Changes to a nanobody against a BD-FAE-like domain-containing protein

The target, a BD-FAE-like domain-containing protein from Actinomycetes: MTTTGDGVQPEGYPARLARLTDVPDGAYRTVRYGPAPEQFGEYWPGGDGAAVVLVHGGYWRKRYRLDLMRLLAADLNARGFAVWNIEYRRMDMAGGGWPGTFDDVSAALDAVTGLDGGAVDPARVGLVGHSAGGHLALWAAHRAAGPGRVSPAAVVSLAGVCDLVTAARLGLSNGAVAELLGGGPDDLPEVYRRADPMALVPLGVPQLVVHGTADEDVPIELSRRYAEAAGREAVLLTLPDADHMDVITPGTAAWARIAEELGRLLPPGR

The starting nanobody, numbered sequentially along its chain: QVQLVESGGGLVQAEGSLRLSCLVSGDIFIMSRLGWYRQAPGKQREFVARISFLDVTKYADSVRGRFTISKDNSKKTLYLQMGSLQPEDTAVYYCRLERLGTYWGQGTQVTVSS

In silico complex, binder last:
Amino acid sequence: MTTTGDGVQPEGYPARLARLTDVPDGAYRTVRYGPAPEQFGEYWPGGDGAAVVLVHGGYWRKRYRLDLMRLLAADLNARGFAVWNIEYRRMDMAGGGWPGTFDDVSAALDAVTGLDGGAVDPARVGLVGHSAGGHLALWAAHRAAGPGRVSPAAVVSLAGVCDLVTAARLGLSNGAVAELLGGGPDDLPEVYRRADPMALVPLGVPQLVVHGTADEDVPIELSRRYAEAAGREAVLLTLPDADHMDVITPGTAAWARIAEELGRLLPPGR
Amino acid sequence: QVQLVESGGGLVQAEGSLRLSCLVSGDIFIMSRLGWYRQAPGKQREFVARISFLDVTKYADSVRGRFTISKDNSKKTLYLQMGSLQPEDTAVYYCRLERLGTYWGQGTQVTVSS
Repeated sequence: MTTTGDGVQPEGYPARLARLTDVPDGAYRTVRYGPAPEQFGEYWPGGDGAAVVLVHGGYWRKRYRLDLMRLLAADLNARGFAVWNIEYRRMDMAGGGWPGTFDDVSAALDAVTGLDGGAVDPARVGLVGHSAGGHLALWAAHRAAGPGRVSPAAVVSLAGVCDLVTAARLGLSNGAVAELLGGGPDDLPEVYRRADPMALVPLGVPQLVVHGTADEDVPIELSRRYAEAAGREAVLLTLPDADHMDVITPGTAAWARIAEELGRLLPPGR
Repeated sequence: QVQLVESGGGLVQAEGSLRLSCLVSGDIFIMSRLGWYRQAPGKQREFVARISFLDVTKYADSVRGRFTISKDNSKKTLYLQMGSLQPEDTAVYYCRLERLGTYWGQGTQVTVSS
């Protein structure tokens, strides 16, 4: 039989994925964190003060949007988390790229504790990024602490572009890293030192670095190299036969494992 | 629920061009690995081209340089631009979507006359 076991699954599982917009109206509200059209997020209220900030991927390009993460947001919300699923300025639009893309993630992260009348506990914020968003999540965790700053209690990179120098030298996504940063690592070493998570470790925060061995979009070697550089701050979780999207697909064993680990990394509620 | 509908096939002379389209009904399109396969009379279905979630492409050796796979997320449409067509390209072409299972279209006939 050439059909995978997925070909005999009950309709509900594939149907849920096919209906990315099946999330009921009123499950989240849209909140702006800045004046640009992309400076907004979708906030899902939660029950006990823990919150997850989600950063979508797509190699920082305009064509990929936060709707990729809505099923993940719904799953996390069903597990009891508040969820802040963010959009940000990307390449191919005004103000996107370095530094605007990074500024937006930073601003969105800092906004999470003000979204729900103090309901979000600033000590219980997890930051979860997928693909290019994994890069941005790790980067954002390095920010200096200060007034008005949210320091995540844990960071999760899901198939992240965690090594920008290597990604640039491999020419991933038609040179997306060089487009993001304005040039290559030999021409702009100072920009890479500020943007590349490889140059920013130790981050001072527990990290879960997840990557599937069947990922054709982002080489697993980027996550392996990052986890090695991060040392004891990071736990590397490699997932046999998982592809780039399995790590954000609710209902998979991969995602169930990731969601449990995230719950363990965040302090329990009061 | 998820339906894949191919179009753009037809009869074309050798060295000609065709553009195949595959319209996918459903938002799963943007999360999916997509591809084209073909089946000539009396042969097994064979791989032609695929495109990943983030647009990484792969081609069968027999079509590399002549065919281009692409997609448009806003239109939920997968494309195959076929150039320099030869009689051996004659086949039914199938759109394939892969995400938590494998889904096939009904196929569109391409016939290349000498």

All structures and outcomes here were computed by structure prediction, and none was measured in an assay.

Round 1. With R33I, E98N and T102V in the binder, predicted binding went down. In CDR1, R33 had formed salt bridges with the target's E216 and D243, whereas the uncharged I33 only grazed D243. In CDR3, position 98 had no steady contact either way, and V102 merely brushed the target's V8. Binder R99 gained a hydrogen bond to T249, but the lost charge pairs probably mattered more.

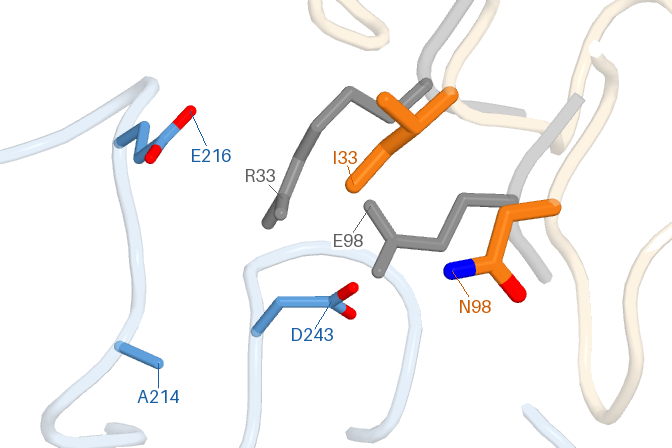
R33I and E98N near the target's A214, E216 and D243, with old side chains gray, new ones orange and target residues blue. The close-ups each come from a single predicted structure, whose polar contacts are dashed; the text counts only contacts that most of the models share.

Round 2. The I30F, R33N and L100N variant, modelled with the target, seemed a far weaker binder than the starting design. No reliable pose emerged. Binder I30 had rested on the target's L68, and L100 on Y13, L17 and T249. Removing R33's charge was again a suspect, though the three changes could not be separated.

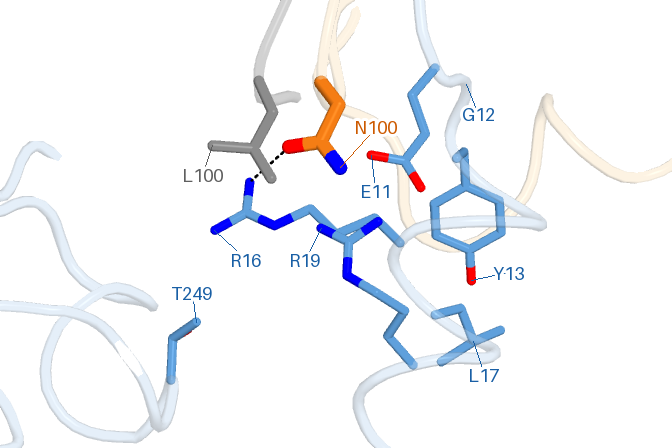
L100N near the target's Y13, L17 and T249.

Round 3. Under L54R and Y103T, the predicted interaction suffered greatly, and the binder could not be placed with confidence. In CDR2, L54 had nestled among the target's G58, Y59, Y64, D217 and H244, while Y103 in CDR3 only skimmed P14. A long, charged arginine probably fitted poorly into that largely aromatic pocket.

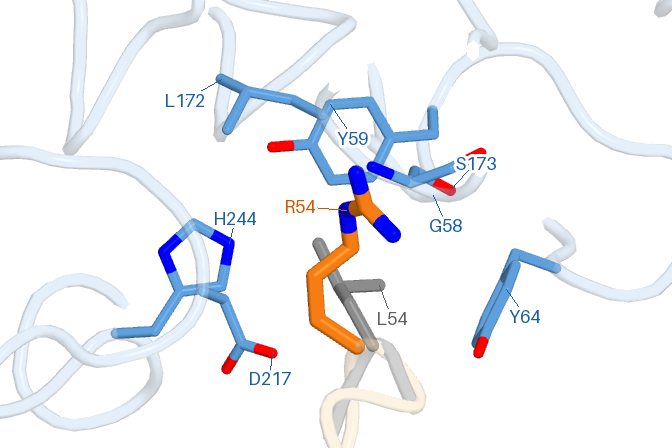
L54R, laid onto the earlier design's pose, among the target's Y59, Y64, D217 and H244.

Round 4. Following R50K, D55E and L100G, the complex was predicted to be more stable, and this variant became the running best. Both CDR2 changes preserved charge: K50 still paired with the target's E216, and E55 kept the salt bridge to R63 and hydrogen bond to Y64. G100 gave up most of the leucine's packing. Elsewhere, binder D27 gained a hydrogen bond to T21, I28 met P14, and F53 left Y64 and L68 while gaining D217. The binder may have settled better, but no single change could be credited.

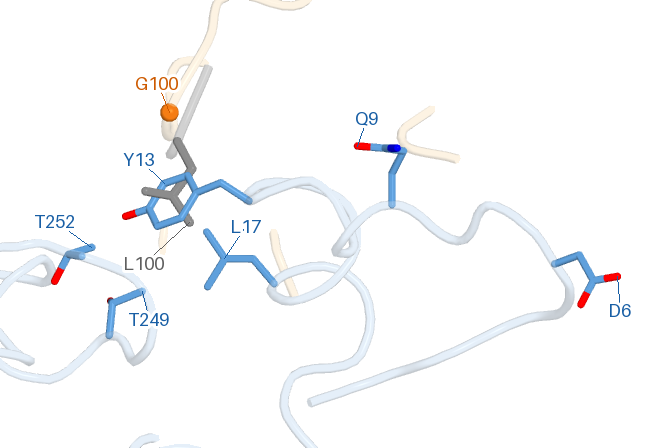
L100G near the target's Y13, L17 and T249.

Round 5. For L54V with Y103G, the call was a steep fall in predicted binding, with no trustworthy pose. Valine remained hydrophobic, but was perhaps too short to reach the target's Y59, Y64 and H244 as leucine had. Glycine also removed the binder ring that had lain against the target's P14.

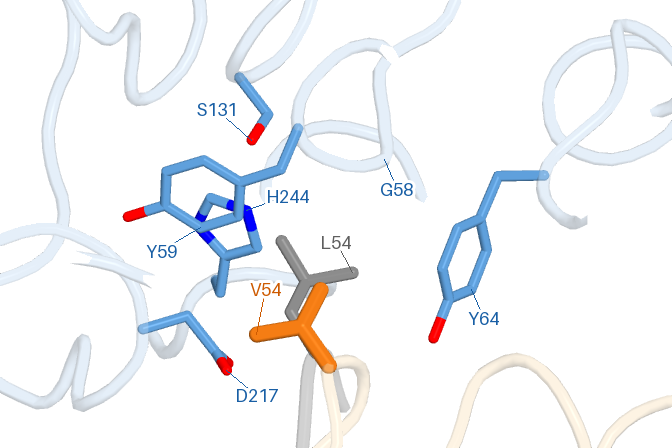
L54V among the target's Y59, Y64, D217 and H244.

Round 6. Modelled in complex, the R99Y and Y103F variant appeared to bind much more weakly than the running best. Binder R99 had formed salt bridges with the target's D243 and D246 while lying along Y13 and L17. Y99 packed against L17 and T249 but offered the aspartates no charge, the likeliest cause of the drop. Binder F103 and I28 also lost their hold on P14.

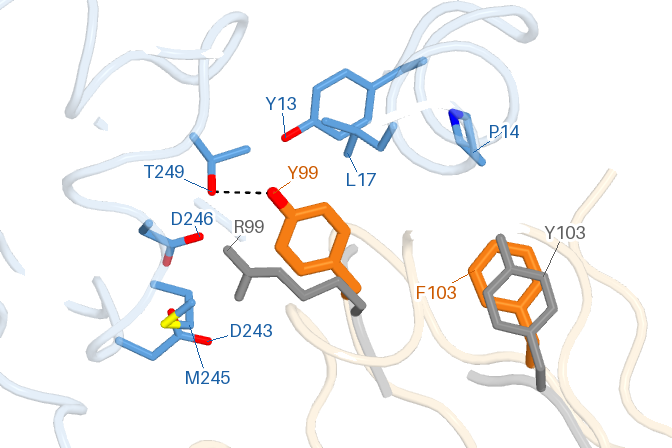
R99Y and Y103F near the target's P14, L17, D243 and D246.

Round 7. With I30R and S52F, the modelled interaction suffered. Binder R30 kept the contact with the target's L68 and added a salt bridge to D67. In CDR2, however, S52's hydrogen bond to D217 gave way to a phenyl ring against E216. Binder K58 replaced K50 as a partner of E216, and F53 gained a backbone hydrogen bond to D217. These gains apparently did not offset crowding the acidic patch.

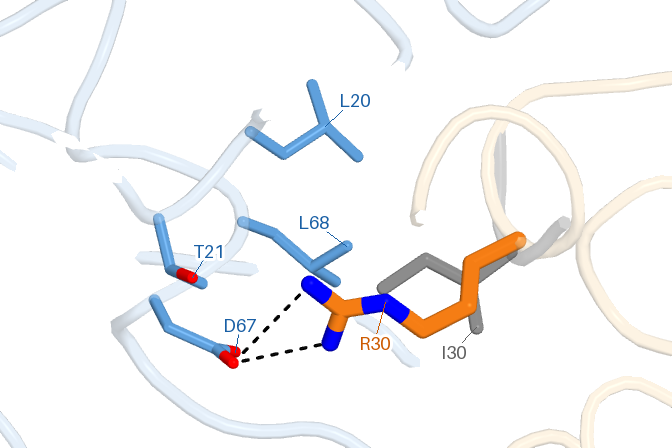
I30R beside the target's D67 and L68.

Round 8. After G26Y, S52H and R99K, the predicted complex was far less stable and had no dependable pose. G26 in CDR1 had only grazed the target's A18. Histidine may have been too large for the serine's place beside D217, and lysine, although positive, may not have spanned D243 and D246 as arginine's broad guanidinium group had.

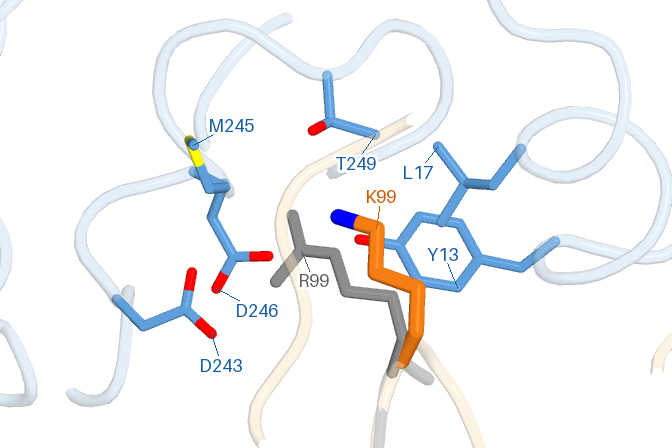
R99K, laid onto the earlier design's pose, near the target's D243 and D246.

Round 9. D27N with F53R sent predicted binding sharply down, leaving the pose uncertain. Binder D27 had hydrogen-bonded to the target's A18 and T21 and touched L20. F53 had lain against D217, D243, H244 and M245. Despite the two aspartates there, arginine was possibly a poor substitute for a flat ring.

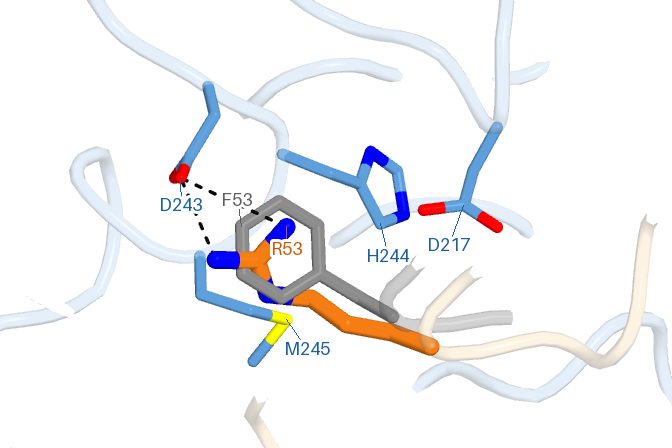
F53R near the target's D217, D243, H244 and M245.

Round 10. The G26D and F53Y variant looked a stronger binder in the model and became the running best. D26 formed a salt bridge with the target's R19, which glycine could not do. Y53 kept the ring's packing and added a hydrogen bond to D243. The pose shifted: binder G101 and Y103 gained hydrogen bonds to the target's Q9, while D27 lost its bond to T21 and I28 left P14 and L17. Either change, or both, could have supplied the gain.

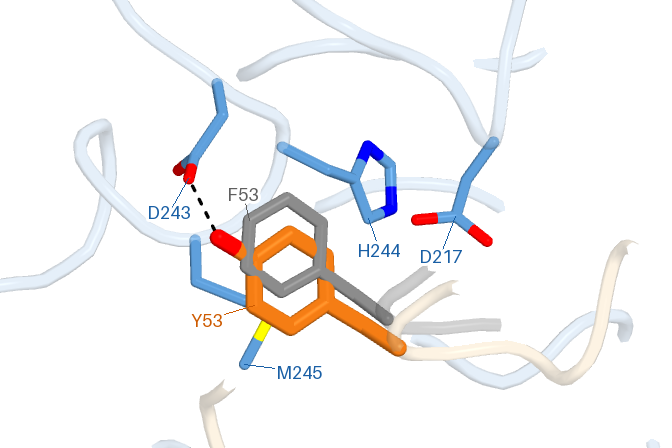
F53Y against the target's D217, D243, H244 and M245.

Round 11. The predicted interaction suffered badly from Y53R and Y103K, and no convincing pose was found. Binder Y53's ring and its hydroxyl partner for the target's D243 were gone. So was Y103, which had covered the target's T4 and G5 and hydrogen-bonded to Q9. As in round 9, the result was consistent with position 53 needing a ring more than a positive charge.

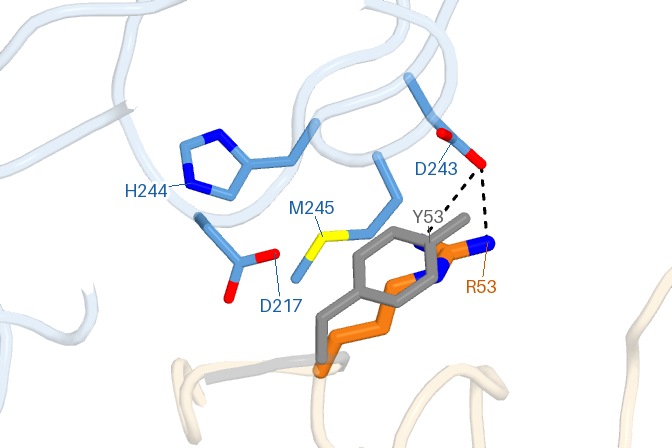
Y53R near the target's D217, D243, H244 and M245.

Round 12. Following S52L, G100A and T102S, the complex was computed to be less stable than the running best. L52 pressed against the target's E216 and D217 but could not replace serine's hydrogen bond. Binder A100 gained packing on Y13, S102 had no lasting contact, and K58 paired with E216. Trading a hydroxyl for a greasy side chain beside two carboxylates was the most plausible cost.

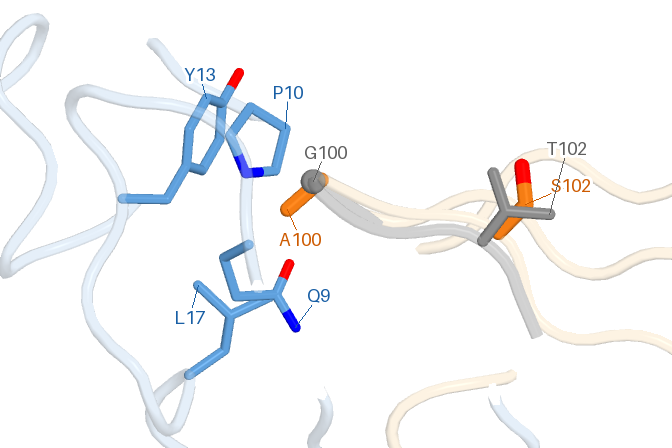
G100A and T102S near the target's Q9, P10 and Y13.

Round 13. For S52Y with V56F, predicted binding was far down, and the model could not settle on a pose. Binder V56 had only brushed the target's E216 and D217, right where S52 made its hydrogen bond. Two new aromatic rings probably overfilled this polar stretch.

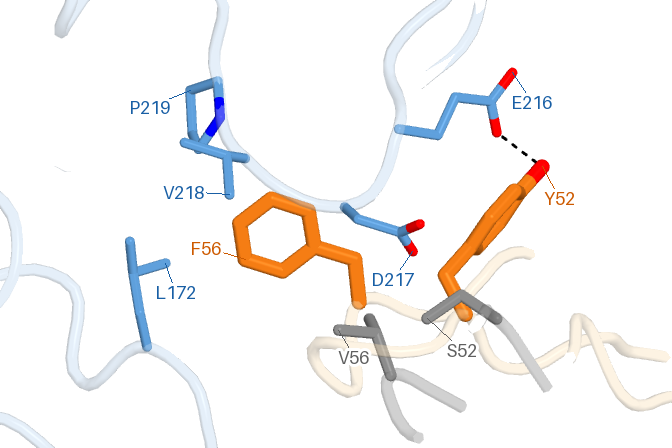
V56F and S52Y near the target's E216 and D217.

Round 14. The E55M and G100Q variant was modelled as a much weaker binder. Neutral M55 lost the salt bridge to the target's R63 and the hydrogen bond to Y64, which likely drove the decline. Q100 packed against Y13. In a shifted pose, binder M31 met L20 and Y53 met Y64, but D26, Y53 and R99 lost packing on R19, H244 and L17, respectively.

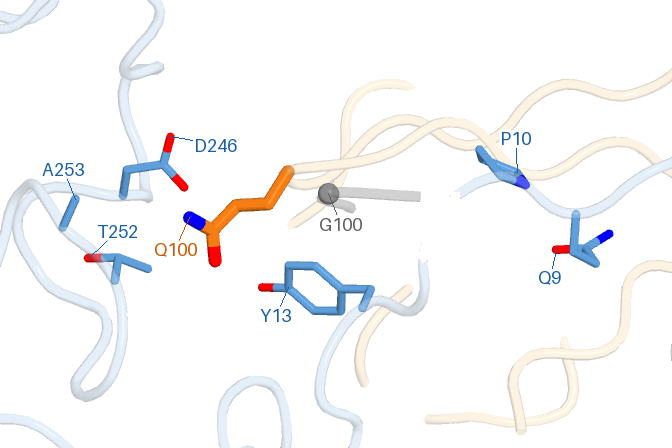
G100Q near the target's Q9, P10 and Y13.

Round 15. With D27Y and Y53H, the computed interaction weakened. Binder Y27 packed against the target's A18 and T21, and the smaller H53 hydrogen-bonded to D217 but lost the bond to D243 and the packing on H244. The pose moved, breaking the salt bridge from binder D26 to R19 and taking R99 from L17 to Y13. The new contacts seemingly did not repay these losses.

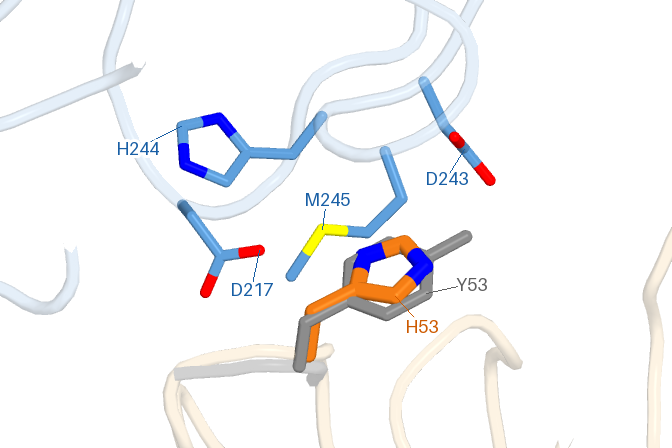
Y53H beside the target's D217, D243, H244 and M245.

Round 16. After R33V, S52T and E55N, the predicted complex was much less stable, with no credible pose. The binder lost the charges that had paired with the target's E216, D243 and R63, probably reason enough. Threonine retained a hydroxyl for D217, but its own effect could not be isolated.

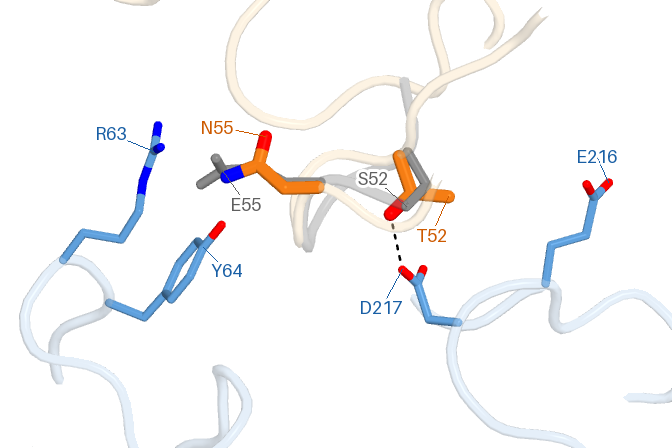
S52T and E55N near the target's R63, Y64, E216 and D217.

The best design overall came from round 10 and carried G26D, R50K, F53Y, D55E and L100G. It was predicted to bind far better than the start, with a confidently modelled interface.

Its sequence: QVQLVESGGGLVQAEGSLRLSCLVSDDIFIMSRLGWYRQAPGKQREFVAKISYLEVTKYADSVRGRFTISKDNSKKTLYLQMGSLQPEDTAVYYCRLERGGTYWGQGTQVTVSS

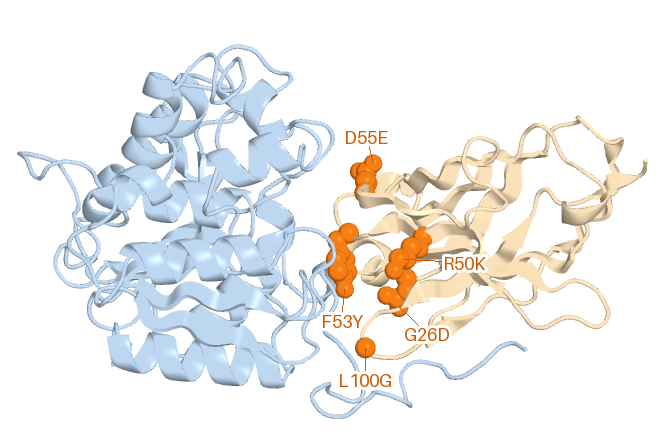
The final complex, with the target pale blue, the binder pale orange and side chains that differ from the start as orange spheres.

The predictions favored a binder that matched the target's charges, although every round combined changes and each position's role remained an inference. The target's acidic E216, D243 and D246 were best met by arginines at binder positions 33 and 99, with lysine or arginine at 50. Its R63 favored an acid at 55, and its R19 accepted aspartate at 26. Between these charges, the preferred fit was a small serine at 52 for D217, tyrosine or phenylalanine at 53 against H244 and M245, and leucine at 54 among Y59, Y64 and H244. Tyrosine at 103 reached the target's N-terminal loop, and position 100 needed no large side chain.

The changes to avoid, by these predictions, were neutralizing positions 33, 55 or 99, adding bulk at 52, putting arginine at 53 or 54, and shortening L54. New contacts elsewhere did not make up for disturbing this core.